Q: The target is a glutaredoxin from Pentapetalae: MGTDVKLRADSAIDRLVKENKVVAFIKGSRSAPLCGFSQRVVGILENQGVDYESVDVLDEGYNSGLRETLKKYSNWPTFPQIFVNGELLGGFDILSSMQEKGELSSLSKK

The starting design is an antibody Fv: VH: QVQLQQSGPELVKPGASVKISCKASGYIFIAFFMSWVKQRPGEGPEWIGRIYPLNGDTSSTGKFKDKATLTADKSSNTAYIHLSSLTSEDSAVYFCARDSPTHGFTYWGQGTTLTVSS VL: DIQMTQSPASLSASVGEAVTITCRLSENVGKALAWYQQKQGKSPQLLVYRASNLREGVPSRFSGSGSGTQFSLKINSLQPEDFGTYYCQHISRTPLTFGGGTKLEIK

Co-folded model of the target and the binder:
Amino acid sequence: MGTDVKLRADSAIDRLVKENKVVAFIKGSRSAPLCGFSQRVVGILENQGVDYESVDVLDEGYNSGLRETLKKYSNWPTFPQIFVNGELLGGFDILSSMQEKGELSSLSKK
Amino acid sequence: QVQLQQSGPELVKPGASVKISCKASGYIFIAFFMSWVKQRPGEGPEWIGRIYPLNGDTSSTGKFKDKATLTADKSSNTAYIHLSSLTSEDSAVYFCARDSPTHGFTYWGQGTTLTVSS
Amino acid sequence: DIQMTQSPASLSASVGEAVTITCRLSENVGKALAWYQQKQGKSPQLLVYRASNLREGVPSRFSGSGSGTQFSLKINSLQPEDFGTYYCQHISRTPLTFGGGTKLEIK
């Protein structure tokens, strides 16, 4: 599953983050990010070759209310949000810092 | 494997200061908050505060703002708590814990016993 | 600060019985509540996160429930290894306060 995943808000979030090593909640799709931070996160993940699932938090047709539900779920107020092994890793700033420290390969392992 | 290894027990006199370390391994240190917890004998855990190693931001209770200073060293994957102006009320076991906004305190250090005795 | 009232403070039960521990909060925390078990002389260990999700490796006889201001931890068919002290904790906003604890002893 190397493409965008569509979700209804709420009940599927926990399953998705538990079942996939890396999940990126972004504004827009993996192929067409809609904000600069989401675009930069996608760029980092794609360039590293990370196997990840993406979810468009602005897609109200499939993910109605997801943005606000996810803020409560993750206890984190901003996007993008990157989950690794079911736990929130962070957003762009953490990936940028990992890139600078040469730590991105940990996201590609297993 | 996630591991939080704390420094050894401390025996100090009132008025002194102490610095307890918590060395992290097995995960991305800068990605998770590190919380510190105090537990006196026979009592429940008491949250002191936490640090976000990515940027050094801290949060703590008012009770501990002038007692405890939290720091982190990203190069050594080590968090620290500095306790000052020690009194017998500070005698306790101090824990570090990896603090996830979604999961709570998923991993804990083994604890560091601090004894303040005249 | 969110006030947390955990009850009972202690209880005795026999192996095989079911017990329920409760945690009441002064403010709504949604599902941002965790449960911990602590054995004498050891660090606390996470059992339940987000009110009802079991940590990997926690036996299915444990279950968490609730949302908002009232939460419960239930242990079905108690085993000898379940005796110890249990704490709730909210993680909604700082300070991340703990409940007063429930000491579970063998009858």

How does it sit on the target?

A: With each chain numbered sequentially, VH I28, I30 and A31 cover a hydrophobic patch formed by target L89, I94 and M98. VH F33, Y52 and P101 gather around target W76, and VH R98 forms a salt bridge with target E87. VL R50, N53 and I91 reach target Y73, D14 and N75, respectively. All structures and binding effects here are computed predictions, not laboratory measurements.

Q: In the first trial, what is VH S100R likely to do to binding?

A: Likely diminish it greatly, so the starting design stays. This CDR-H3 serine only grazes target E87, and with arginine no reliable complex emerges. There may be too little room for a long side chain.

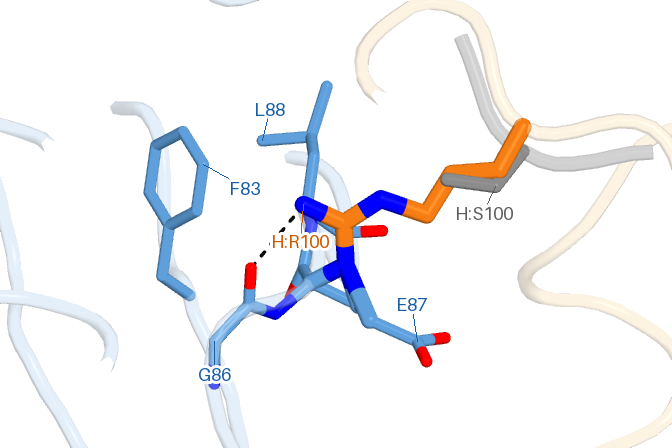
VH S100R near target F83, G86, E87 and L88, with the old side chain gray, the new one orange and target residues blue. In every panel, a dashed line is a polar contact in that particular model; the text counts only contacts that most of the models share.

Q: Would VL K31R outcompete the starting design?

A: Plausibly not; they look evenly matched, and lysine stays. It has no stable contact from CDR-L1, whereas arginine touches target L7 and forms a salt bridge with target D10. Added contacts need not bring a gain.

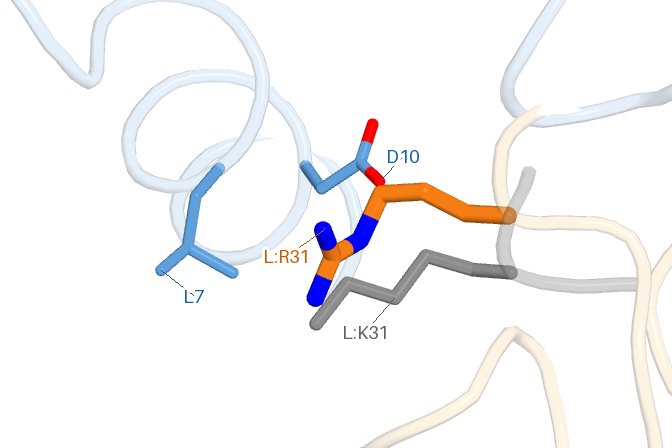
VL K31R beside target L7 and D10.

Q: Suppose VH Y52M and VL Y49W go in together. What happens?

A: Predicted binding falls sharply, and both are dropped. The CDR-H2 tyrosine rests against target W76, while the VL framework tyrosine brushes target K18. The variant has no dependable placement, and neither substitution can be blamed alone.

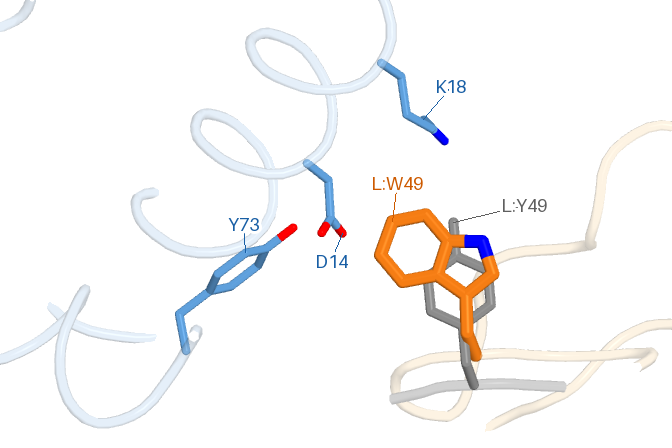
VL Y49W with target D14, K18 and Y73.

Q: What would you expect from VH L54F, VH S100I and VL N53F?

A: Expect much weaker binding, so none is kept. Originally, VH L54 in CDR-H2 lies against target D93 and I94, VH S100 skims target E87, and VL N53 hydrogen-bonds to target D14. The new arrangement is too uncertain to reveal a cause.

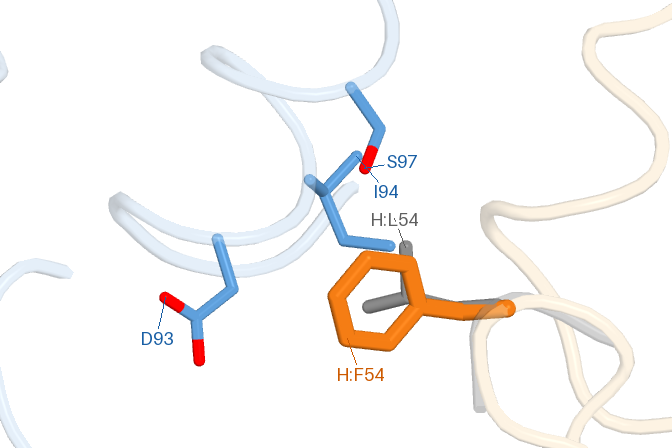
VH L54F near target D93, I94 and S97.

Q: Does VH P101I bind more or less avidly than the starting design?

A: Far less avidly, by prediction, so proline stays. It leans on target W76 from CDR-H3, and the isoleucine variant finds no convincing fit. A bulky, branched residue may crowd or reshape the loop.

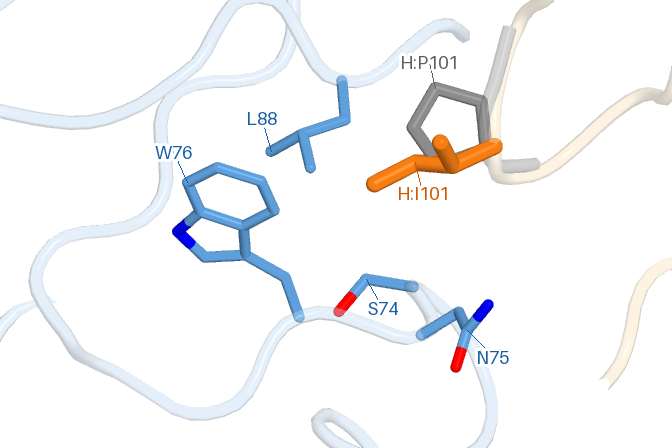
VH P101I among target S74, N75, W76 and L88.

Q: What does VL N53F alone do to affinity?

A: It raises predicted affinity, giving the best design so far. This CDR-L2 position trades its hydrogen bond to target D14 for packing along target D10, S11 and D14, while VL Y49 gains a hydrogen bond to that same D14. The ring seems to suit the helix surface, which points to the VH substitutions as the problem in the earlier triple.

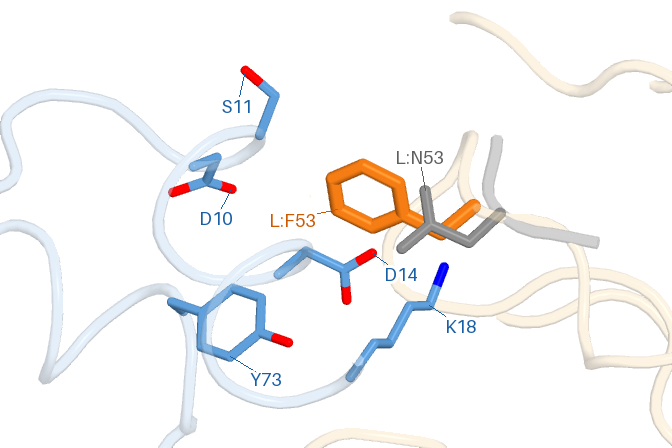
VL N53F with target D10, S11, D14, K18 and Y73.

Q: What are VH Y52K, VL Y49M and VL F53Y likely to do to that design?

A: Likely weaken binding severely, and all are discarded. Methionine cannot reproduce the hydrogen bonds from VL Y49 to target D14 and K18, and lysine removes a ring beside target W76. With no trustworthy complex, the effect of the added hydroxyl at VL 53 is unknown.

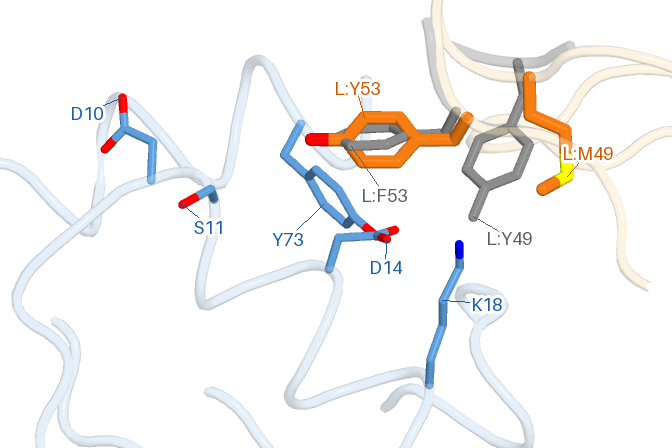
VL F53Y and VL Y49M near target D10, S11, D14, K18 and Y73.

Q: Would VH L54N with VL K31R outcompete the best design so far?

A: Yes, plausibly, and both carry forward. VH N54 keeps leucine's contact with target I94 and adds a hydrogen bond to target S97, while VL R31 again pairs with target D10. The arginine made little difference earlier, so the small polar amide may matter more, though it is not tried alone.

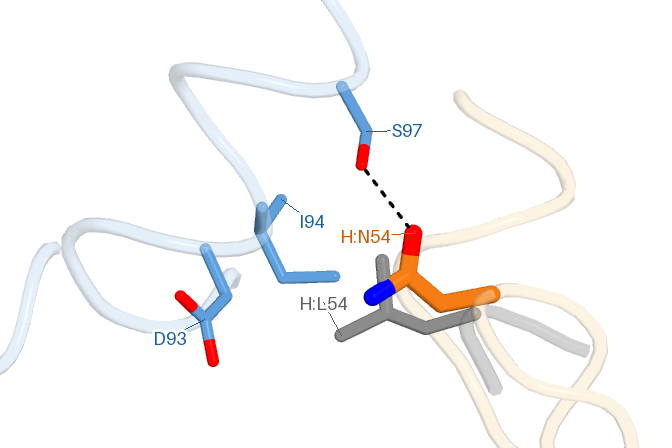
VH L54N beside target D93, I94 and S97.

Q: If VH T106V and VL Y49P are introduced, what happens?

A: Modelled binding drops steeply, with no credible complex, so neither stays. VH T106 in CDR-H3 hardly reaches target E87, whereas VL Y49 packs against and hydrogen-bonds to target D14. Proline would remove that bond and might distort the framework, but valine could also contribute.

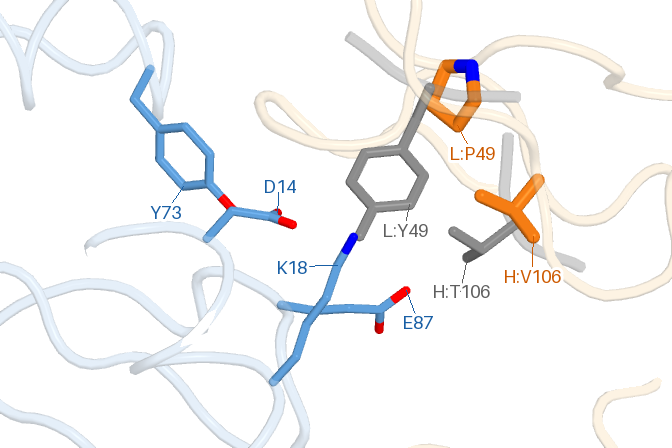
VL Y49P and VH T106V with target D14, K18, Y73 and E87.

Q: What should I expect from VH I28Q plus VH N54K?

A: Probably weaker binding, so the pair is set aside. In CDR-H1, glutamine retains isoleucine's contacts with target L89 and M98 but loses target E103. Lysine exchanges the hydrogen bond to target S97 for a salt bridge with target D93, and VH F32 loses touch with target E87. The new charge pair apparently cannot offset the losses.

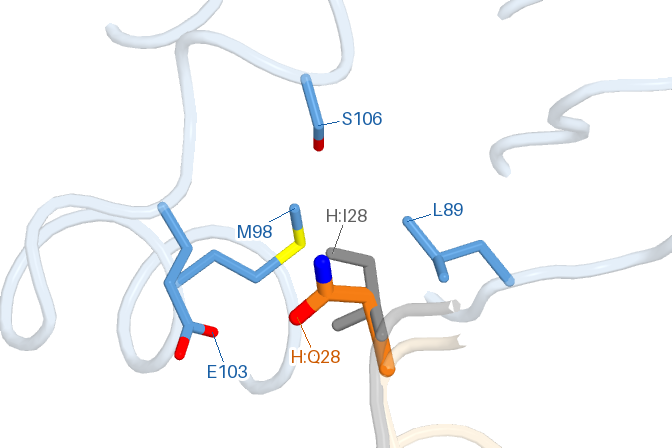
VH I28Q near target L89, M98, E103 and S106.

Q: Does a variant with VH Y52L and VL Y49L bind more or less avidly?

A: Less avidly than the best design so far, as predicted, so both tyrosines remain. Neither leucine holds a lasting contact. VH Y52 only brushes target I94 at this stage, so losing the hydrogen bond between VL Y49 and target D14 may cost more, though the trial cannot separate them.

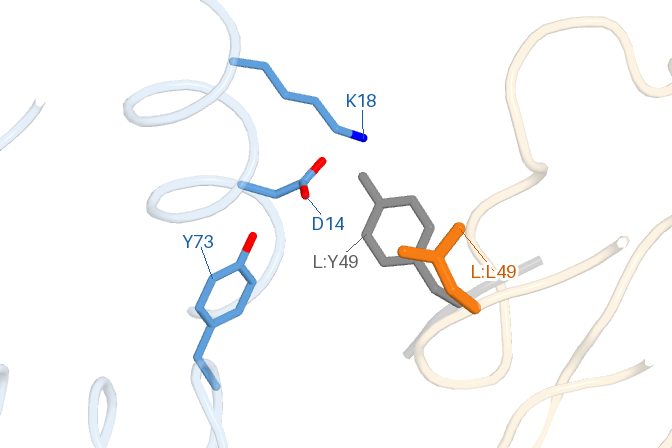
VL Y49L beside target D14, K18 and Y73.

Q: What do VH A31S and VL F53I do to affinity?

A: Nothing meaningful; computed affinity holds steady, and neither is adopted. In CDR-H1, serine meets target L89 and I94 just as alanine does. Isoleucine keeps the ring's contacts with target D10 and D14 but misses target S11, suggesting that a nonaromatic hydrophobe can serve here.

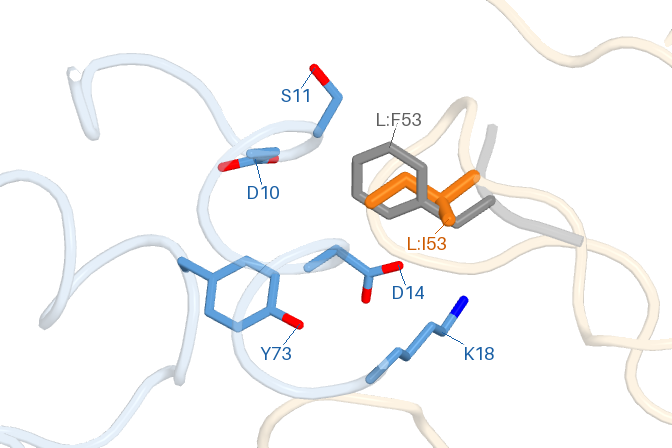
VL F53I with target D10, S11, D14, K18 and Y73.

Q: What is VH P101S likely to do to binding?

A: Likely enhance it, and serine joins the best design so far. Proline's packing against target W76 gives way to a hydrogen bond with the backbone of target S74. Given isoleucine's poor showing, this spot seems to favor a small residue able to reach a polar backbone group.

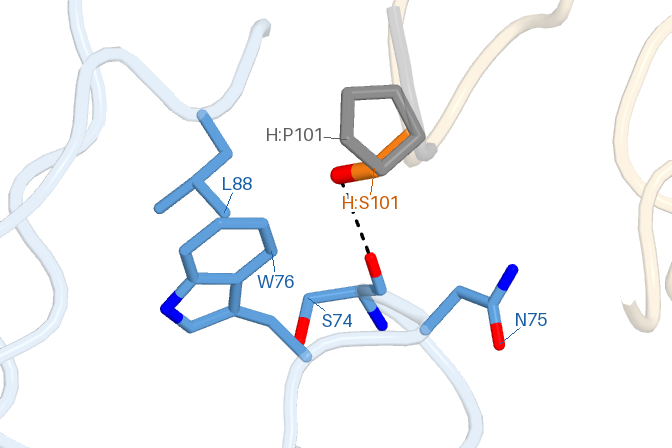
VH P101S among target S74, N75, W76 and L88.

Q: Would VH F32Y outcompete that design?

A: No, it would plausibly lose, so phenylalanine stays. This CDR-H1 ring rests on target E87, whereas tyrosine only skims target V84, E87, L88 and L89. Neighboring VH F33 also loses target W76, so the extra hydroxyl may nudge the loop out of place.

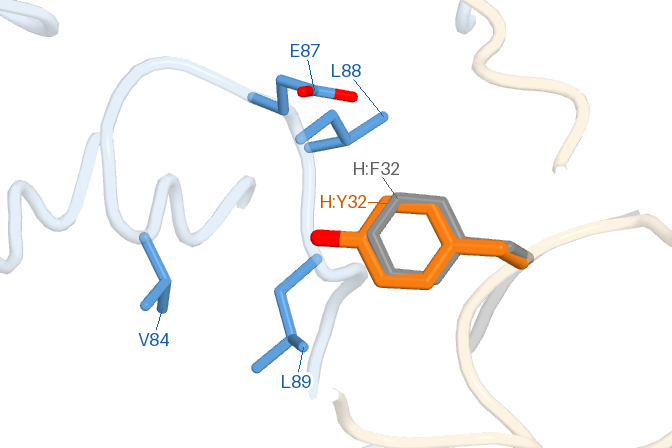
VH F32Y near target V84, E87, L88 and L89.

Q: Suppose VH I28Y, H103I and T106N are introduced. What happens?

A: Predicted binding increases, and all three are kept. VH Y28 leaves target L89 to lie across target I94, S97, M98 and E103, hydrogen-bonding to that serine's side chain and backbone. In CDR-H3, VH I103 packs against target E87 as histidine does, and VH N106 turns a glancing contact with that glutamate into a hydrogen bond. VH N54 switches its hydrogen bond from target S97 to D93. The credit belongs to the set.

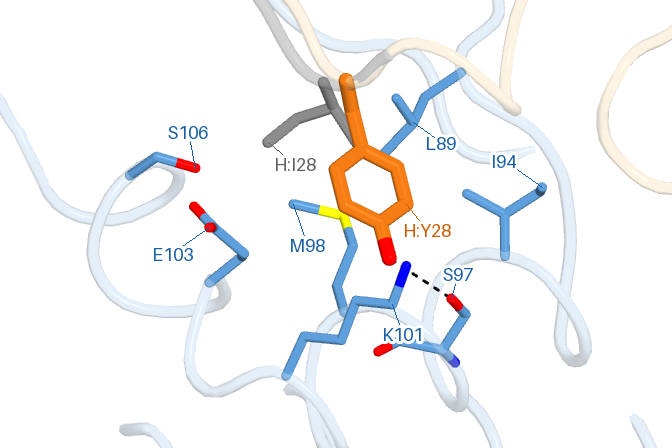
VH I28Y with target L89, I94, S97, M98, K101, E103 and S106.

Q: Which design comes out best overall?

A: The one carrying VH I28Y, L54N, P101S, H103I and T106N with VL K31R and N53F. It is predicted to bind far better than the start, with a confidently modelled interface.

Its sequence is: VH: QVQLQQSGPELVKPGASVKISCKASGYYFIAFFMSWVKQRPGEGPEWIGRIYPNNGDTSSTGKFKDKATLTADKSSNTAYIHLSSLTSEDSAVYFCARDSSTIGFNYWGQGTTLTVSS VL: DIQMTQSPASLSASVGEAVTITCRLSENVGRALAWYQQKQGKSPQLLVYRASFLREGVPSRFSGSGSGTQFSLKINSLQPEDFGTYYCQHISRTPLTFGGGTKLEIK

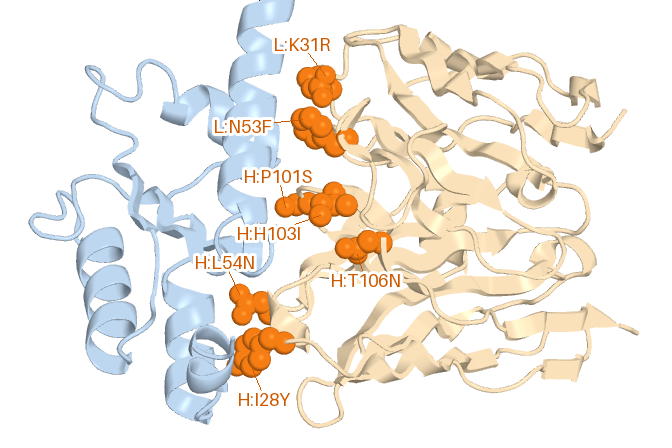
The final complex, with the target pale blue, the binder pale orange and side chains that differ from the start as orange spheres.

Q: So what does this target want from a binder?

A: The predictions favor broad side chains lying on its helices, with hydrogen bonds nearby. Along target D10 to K18, that means phenylalanine or perhaps isoleucine at VL 53, beside VL Y49 and R50. Along target D93 to E103, the favored combination has tyrosine at VH 28, a small residue at VH 31 and asparagine at VH 54. Target E87 takes a salt bridge from VH R98, hydrogen bonds from VH S100 and N106, and packing from VH F32 and I103. Around target S74 to W76, a small polar residue at VH 101 complements the rings of VH F33 and Y52.

They disfavor bulk at VH 100 or 101 and tyrosine at VH 32. Every variant replacing VL Y49 or VH Y52 also fares worse, although neither is ever changed alone.